The starting design is a 92-residue helical minibinder set against a hemerythrin-like domain-containing protein from Campylobacter. Every structure and outcome here is computed, and none is measured in an assay.

Target sequence: MEVKWSRDFSIKNMQLDKQHELIFEITNLANDLALNIQDNNTQHKNDLKQILVKLFQYIKIHFKDEEKFMESIDFPLIEEHKKSHQILVEKTKELLEHSDNIVKMSQELSILTKDWILDHFANEDLWIANFTKKPYTFKKSIIP

Starting binder sequence: GSLSALSLQELNRRVGRDIRRFVRVLEREGVEADDILELENALPILLVYTARGKISEDDAKEELFELFREFGYSSRQERVFRRVVDEIWASQ

Predicted complex (target, then binder):
């Protein structure tokens, strides 16, 4: 499955937007390698494992940077967003732990891409982007 | 409530669907794009805060009603707005 970053996903932060693009690129490369399992050998398995390690490392760096950004703009849903980040990190770690089973890894990578990465960027990160375009300010009585 | 028992992923998917339906209704009623964006930004925050018990349903709805009232639309548009807001929380 291919995932594509677009300007509709922009959160008005060039560094974070670039990191999103890179995560999409790494995810697409991983999926392309997994789809070639029938042609693969030990080299394809090792290449996919290296890409998944890189994905895990970049996701952790990105989430830390995104959490700093959310703090800097007083984003109201930062605690919920942090919980989603922890779940995504755990899912990526589980995928890496199964990297020696190509069939299982391919299935789990598809799930990670579709059900976790796409949903996170399409919903939760979009809410950050919309907030940066037009911040919403609560009435004083309901601010947590 | 029952929404607090849902997984975070399912909550976020539901909120996303509710927002898209909400925006579509407002566009059809002729609400200006900038006003829709402000309401669209408030809605996920209010839905998530309500689901987590940080604010009451009544306070969340009143916040949206006050925002819409400040825009100065017609009584008919306000009735449609109130109905869609009530429907969103009724599905919770």
């Amino acid at each position: 499955m291919e995932v594509k970053w677009s300007r509709d996903f922009s959160i008005k932060n060039m560094q974070l937007d670039k990191q999103h693009e890179l995560i999409f690129e790494i995810t697409n490369l991983a999926n392309d390698l997994a789809l070639n399992i029938q042609d693969n050998n030990t080299q394809h398995k090792n290449d996919l494992k290296q890409i998944l390690v890189k994905l895990f490392q970049y996701i952790k760096i990105h989430f830390k940077d995104e959490e700093k950004f959310m703090e800097s703009i007083d984003f109201p849903l930062i605690e919920e967003h942090k919980k989603s980040h922890q779940i995504l990190v755990e899912k990526t770690k589980e995928l890496l732990e199964h990297s020696d089973n190509i069939v299982k890894m391919s299935q789990e990578l598809s799930i990670l891409t579709k059900d976790w990465i796409l949903d996170h960027f399409a919903n939760e990160d979009l809410w950050i982007a919309n907030f940066t375009k037009k911040p919403y300010t609560f009435k004083k009585s309901i601010i947590p | 409530g029952s929404l607090s028992a849902l997984s975070l992923q399912e909550l976020n998917r539901r909120v996303g669907r509710d927002i898209r339906r909400f925006v579509r209704v407002l566009e059809r009623e002729g609400v200006e794009a900038d006003d829709i964006l402000e309401l669209e930004n408030a809605l996920p925050i209010l839905l998530v805060y309500t689901a987590r018990g940080k604010i009451s349903e009544d306070d969340a709805k009143e916040e949206l009603f006050e925002l819409f009232r400040e825009f100065g639309y017609s009584s008919r548009q306000e009735r449609v707005f109130r109905r869609v807001v009530d429907e969103i929380w009724a599905s919770q």

The binder's helix 1 lies along target D115, W116, D119, E124 and W127. Helix 2 runs past target N130 and K134 toward P76, L77 and F138, while helix 3 meets target Y136, K139 and I142. Each round alters the parent, meaning the best design so far, and is compared with it. Substituted positions always belong to the binder.

## Round 1: position 34

D34, in helix 2, hydrogen-bonds through its backbone to target K134. Does D to Y at position 34 weaken or strengthen binding?

Prediction: Weakens. The variant cannot be placed reliably, and the parent stays. A backbone bond does not explain a side-chain preference, but losing a negative charge near target K133 and K134 may matter.

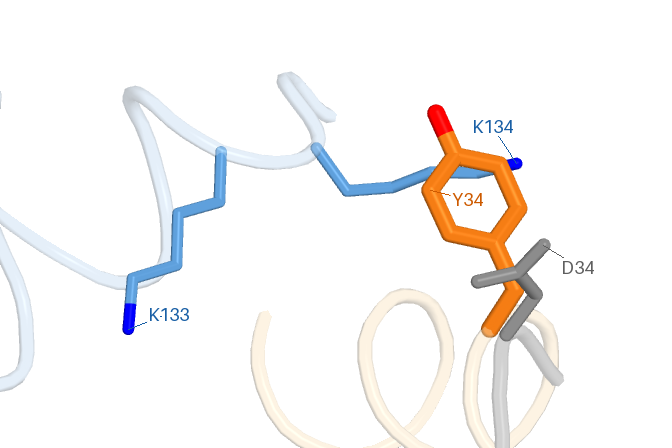
D to Y at position 34 near target K133 and K134, with the old side chain gray, the new one orange and target residues blue. The close-ups each come from a single predicted structure, whose polar contacts are dashed; the text goes by what most predictions agree on, which may be fewer bonds.

## Round 2: position 41

N41, in helix 2, rests on target N130 and hydrogen-bonds to the backbone of target N130 and K134. Is binding lower or higher after N to L at position 41?

Prediction: Lower. The variant's placement is uncertain, and it is dropped. Leucine is similar in size but lacks the amide, so it probably leaves those backbone groups without a partner.

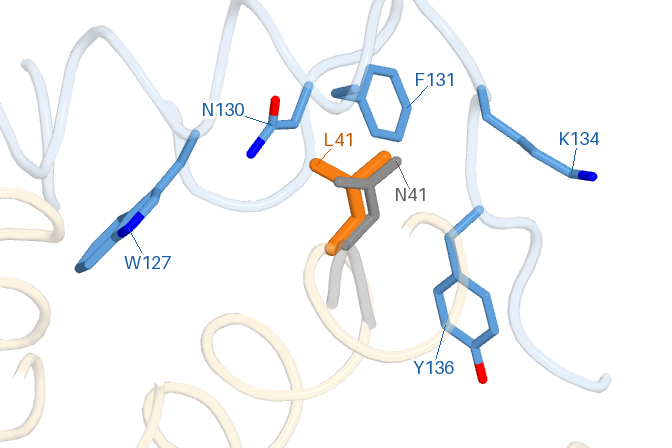
N to L at position 41, overlaid on the parent's pose, near target N130, F131 and K134.

## Round 3: positions 38 and 49

In helix 2, E38 lies against target K134, while Y49 hydrogen-bonds to the backbone of target P76 and touches target L77 and P144. Which way does binding move with E to V at position 38 and Y to R at position 49?

Prediction: Downward. No dependable binding arrangement emerges, so the parent stands. Losing an acid beside a lysine could hurt, as could putting a charge in a nonpolar patch.

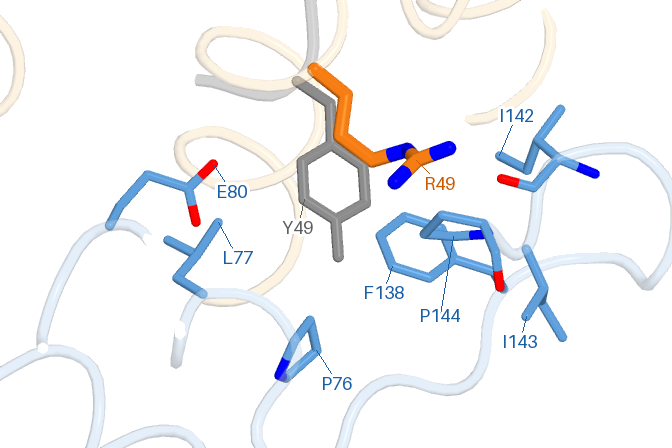
Y to R at position 49, overlaid on the parent's pose, near target P76, L77 and F138.

## Round 4: position 16

G16, in helix 1, only grazes target N123 and W127. Does G to A at position 16 weaken or strengthen binding?

Prediction: Strengthens, and this becomes the parent. A16 settles against target N123. Its methyl group probably fills a small gap, and alanine also favors a helix more than glycine does.

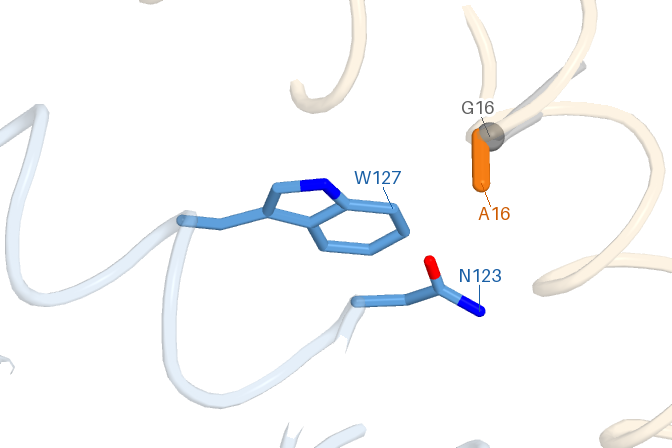
G to A at position 16 beside target N123 and W127.

## Round 5: positions 41 and 46

N41 bonds to the backbone of target N130 and K134, and L46, also in helix 2, contacts target F138. Is binding lower or higher after N to L at position 41 and L to W at position 46?

Prediction: Much lower. The variant has no trustworthy placement and is discarded. L41 is already unfavorable alone in round 2. Tryptophan may add crowding, but its share is not isolated.

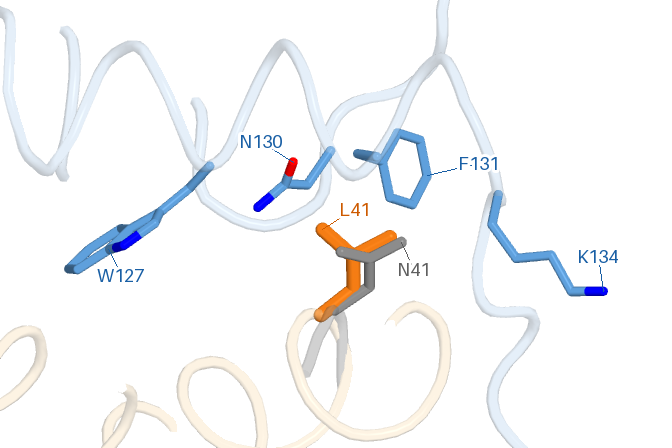
N to L at position 41, overlaid on the parent's pose, near target W127, N130 and K134.

## Round 6: positions 49 and 59

Y49 now touches target L77, F138 and I143 and keeps its bond to target P76. D59, in helix 3, brushes target I142. Which way does binding move with Y to I at position 49 and D to G at position 59?

Prediction: Sharply downward. The modelled arrangement is unreliable, and the parent stays. Isoleucine may be too short to replace the ring, and glycine may loosen helix 3.

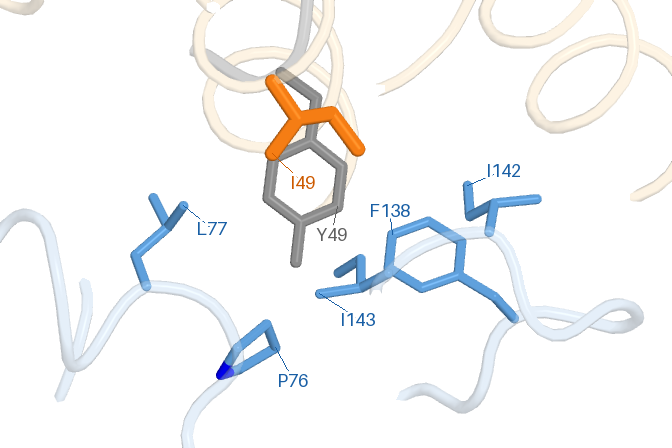
Y to I at position 49 near target P76, L77, F138 and I143.

## Round 7: positions 9 and 49

Q9, in helix 1, bonds to the backbone of target D115 and leans on target W116. Y49 sits among target P76, L77, F138 and I143. Do Q to K at position 9 and Y to W at position 49 weaken or strengthen binding?

Prediction: They strengthen it, and both carry forward. K9 keeps the old contacts and adds a salt bridge to target D119. W49 gives up the hydrogen bond but covers target P76, F138, I143 and P144. Charge pairing and a broader ring are both plausible contributors.

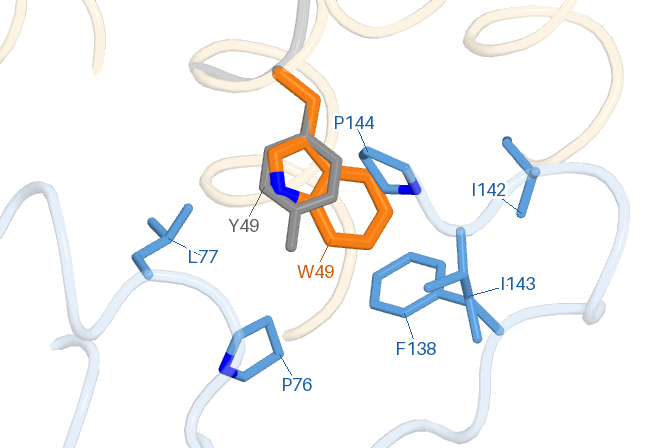
Y to W at position 49 among target P76, F138, I143 and P144.

## Round 8: position 44

P44, within helix 2, rests against target W127. Is binding lower or higher after P to I at position 44?

Prediction: Higher, giving a new parent. I44 meets the same tryptophan, while binder K9 forms a salt bridge with target D115 and binder N12 bonds to target D119. A few other helix 1 contacts lapse. Isoleucine likely offers more nonpolar surface and restores the backbone NH that proline lacks.

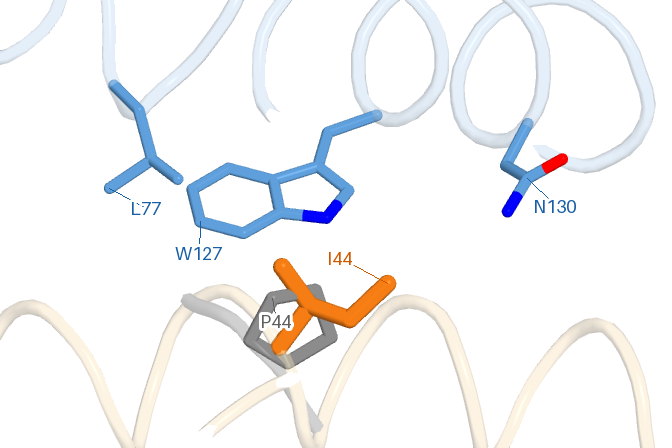
P to I at position 44 near target L77, W127 and N130.

## Round 9: positions 40 and 55

E40, in helix 2, by now scarcely reaches target N130. I55, in a loop, contacts target I142. Which way does binding move with E to K at position 40 and I to V at position 55?

Prediction: Upward, and both substitutions are kept. K40 remains marginal, V55 touches target I142 and P144, and binder L37 gains contact with target N130. The smaller valine may let the loop sit closer, though neither substitution is tested alone.

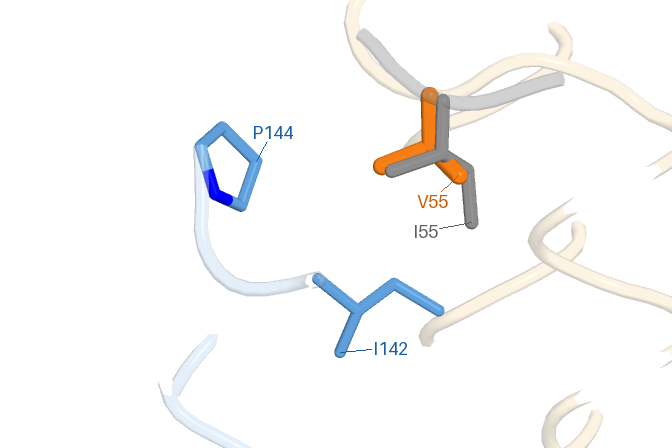
I to V at position 55 beside target I142 and P144.

## Round 10: position 9

K9 lies against target D115 and forms a salt bridge with it. Does K to R at position 9 weaken or strengthen binding?

Prediction: Neither; it is steady, and K9 stays. R9 retains the bridge, adds a bond to the backbone of target D115 and touches target W116. Either long, positive side chain seems to suit this acidic spot.

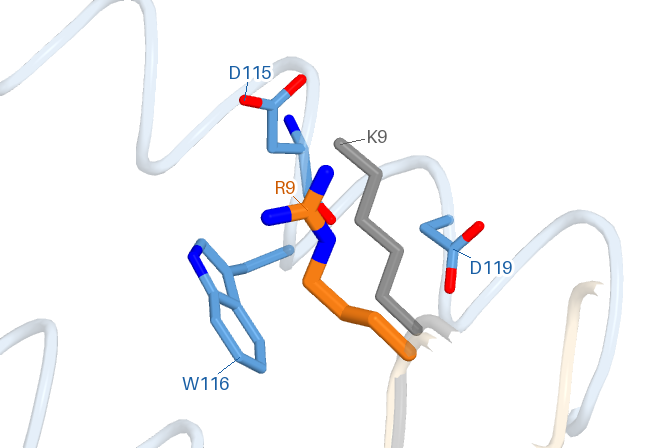
K to R at position 9 near target D115, W116 and D119.

## Round 11: positions 49 and 90

W49 spans target P76, L77, F138, I143 and P144. A90, in helix 4, has no lasting target contact. Is binding lower or higher after W to Y at position 49 and A to R at position 90?

Prediction: Lower, so the parent holds. Y49 regains the bond to target P76 but loses target I143 and P144, and binder I45 parts from target F131. R90 makes no stable contact, so the smaller ring is the likelier cause, though it is not isolated.

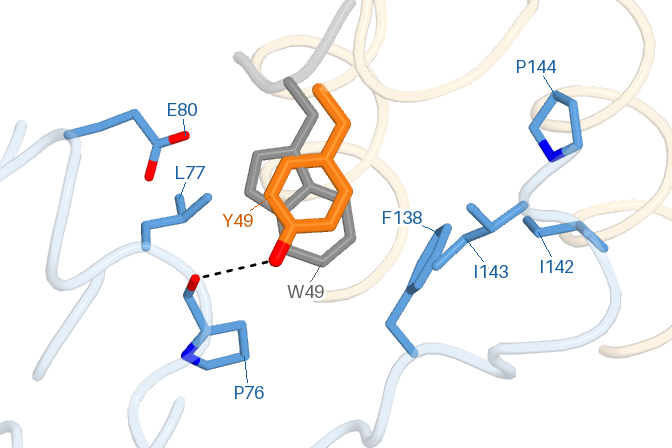
W to Y at position 49 among target P76, L77, F138, I143 and P144.

## Round 12: positions 9 and 40

K9 pairs with target D115, and K40 just skims target N130. Which way does binding move with K to R at position 9 and K to Q at position 40?

Prediction: No real change, and the parent is retained. R9 touches target D115 and W116, with a backbone hydrogen bond replacing the salt bridge. Q40 stays peripheral, suggesting that position 40 does not need a positive charge.

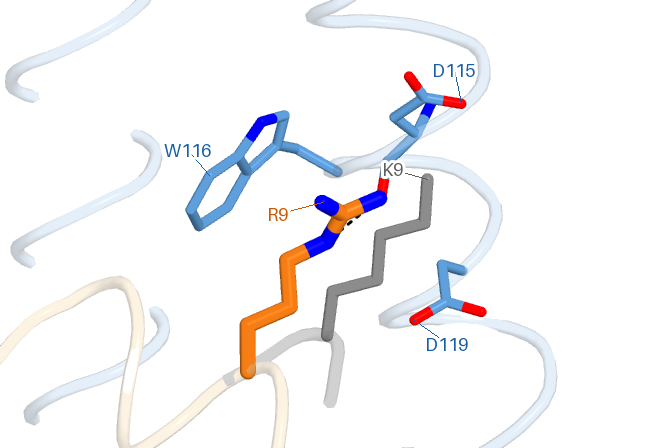
K to R at position 9 beside target D115, W116 and D119.

## Round 13: position 5

A5, in a loop before helix 1, makes no consistent target contact. Does A to K at position 5 weaken or strengthen binding?

Prediction: Neither, and A5 stays. K5 also finds no regular partner, probably remaining exposed to solvent.

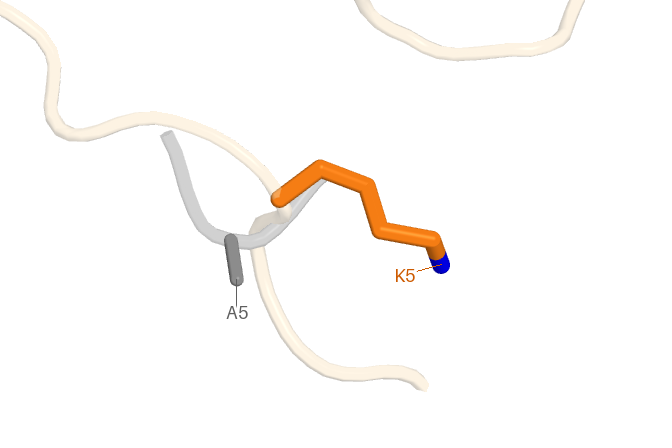
A to K at position 5, with no target residue close enough to be drawn.

## Round 14: positions 38 and 42

In helix 2, E38 contacts target K134 and Y136, and A42 contacts target Y136 and F138. Is binding lower or higher after E to A at position 38 and A to S at position 42?

Prediction: Lower, and the pair is dropped. Both new residues lose target Y136, and binder I45 loses target F131. Alanine's shorter reach, the missing charge or serine's polarity among aromatic rings could each contribute.

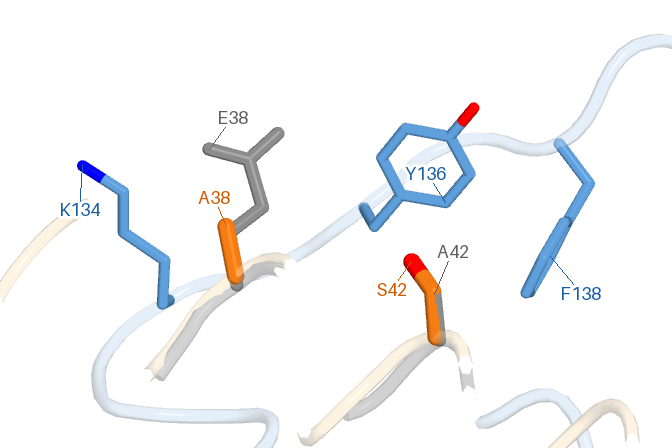
E to A at position 38 and A to S at position 42 near target K134, Y136 and F138.

## Round 15: position 48

V48, in helix 2, touches target L77, E80 and W127. Which way does binding move with V to H at position 48?

Prediction: Essentially nowhere, so V48 remains. H48 keeps target L77 and W127 but loses E80, and helix 1 trades some contacts for others. The site appears to have room for a more polar ring without rewarding it.

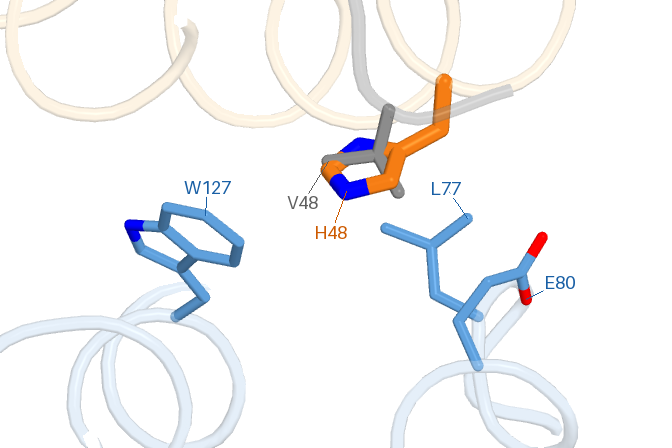
V to H at position 48 near target L77, E80 and W127.

## Round 16: position 12

N12, in helix 1, hydrogen-bonds to target D119 and lies against target N123 and E124. Does N to Y at position 12 weaken or strengthen binding?

Prediction: Weakens, and the parent stays. Y12 touches target N123 and W127, but the bond to D119 disappears. Binder K9 loses its salt bridge, and binder V15 loses target W127. The bulky ring probably disturbs how helix 1 sits.

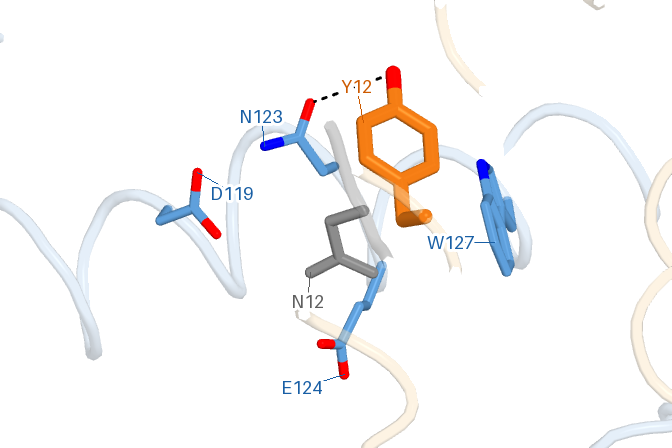
N to Y at position 12 near target D119, N123, E124 and W127.

## The best design

The round 9 design is the best overall, with a confidently modelled interface and far better predicted binding than the start. It carries K9, A16, K40, I44, W49 and V55.

Final binder sequence: GSLSALSLKELNRRVARDIRRFVRVLEREGVEADDILELKNALIILLVWTARGKVSEDDAKEELFELFREFGYSSRQERVFRRVVDEIWASQ

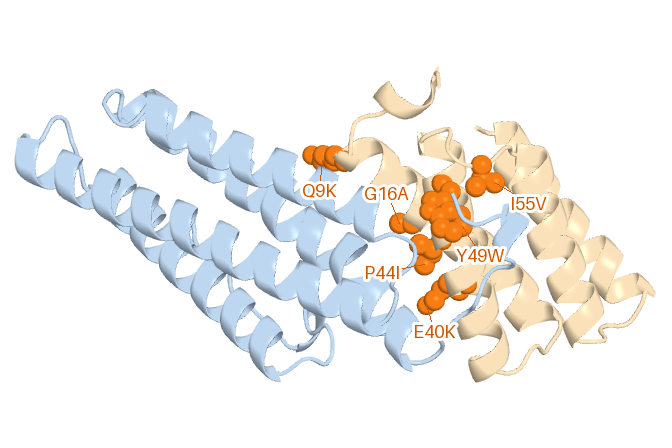
The whole final complex, with the target pale blue, the binder pale orange and side chains that differ from the start as orange spheres.

## What this target wants

The predictions favor a largely nonpolar helix 2 face: isoleucine at binder position 44 against target W127, and a broad aromatic at 49 over target P76, L77, F138, I143 and P144. Binder I45, L46 and V55 extend this surface. Keeping E38 and A42 together beside target Y136 is favored, although the evidence for 38, 42, 46, 49 and 55 comes from paired substitutions.

Among polar contacts, the predictions favor asparagine at binder position 41 for the backbone of target N130 and K134, and asparagine at 12 near target D119. Lysine and arginine do about equally well at 9, beside target D115. Alanine is preferred to glycine at 16, while positions 5, 40 and 48 tolerate the alternatives tried on the best design.

They disfavor tyrosine at binder positions 12 and 34, leucine at 41 and proline at 44, and, less certainly, a nonaromatic side chain at 49.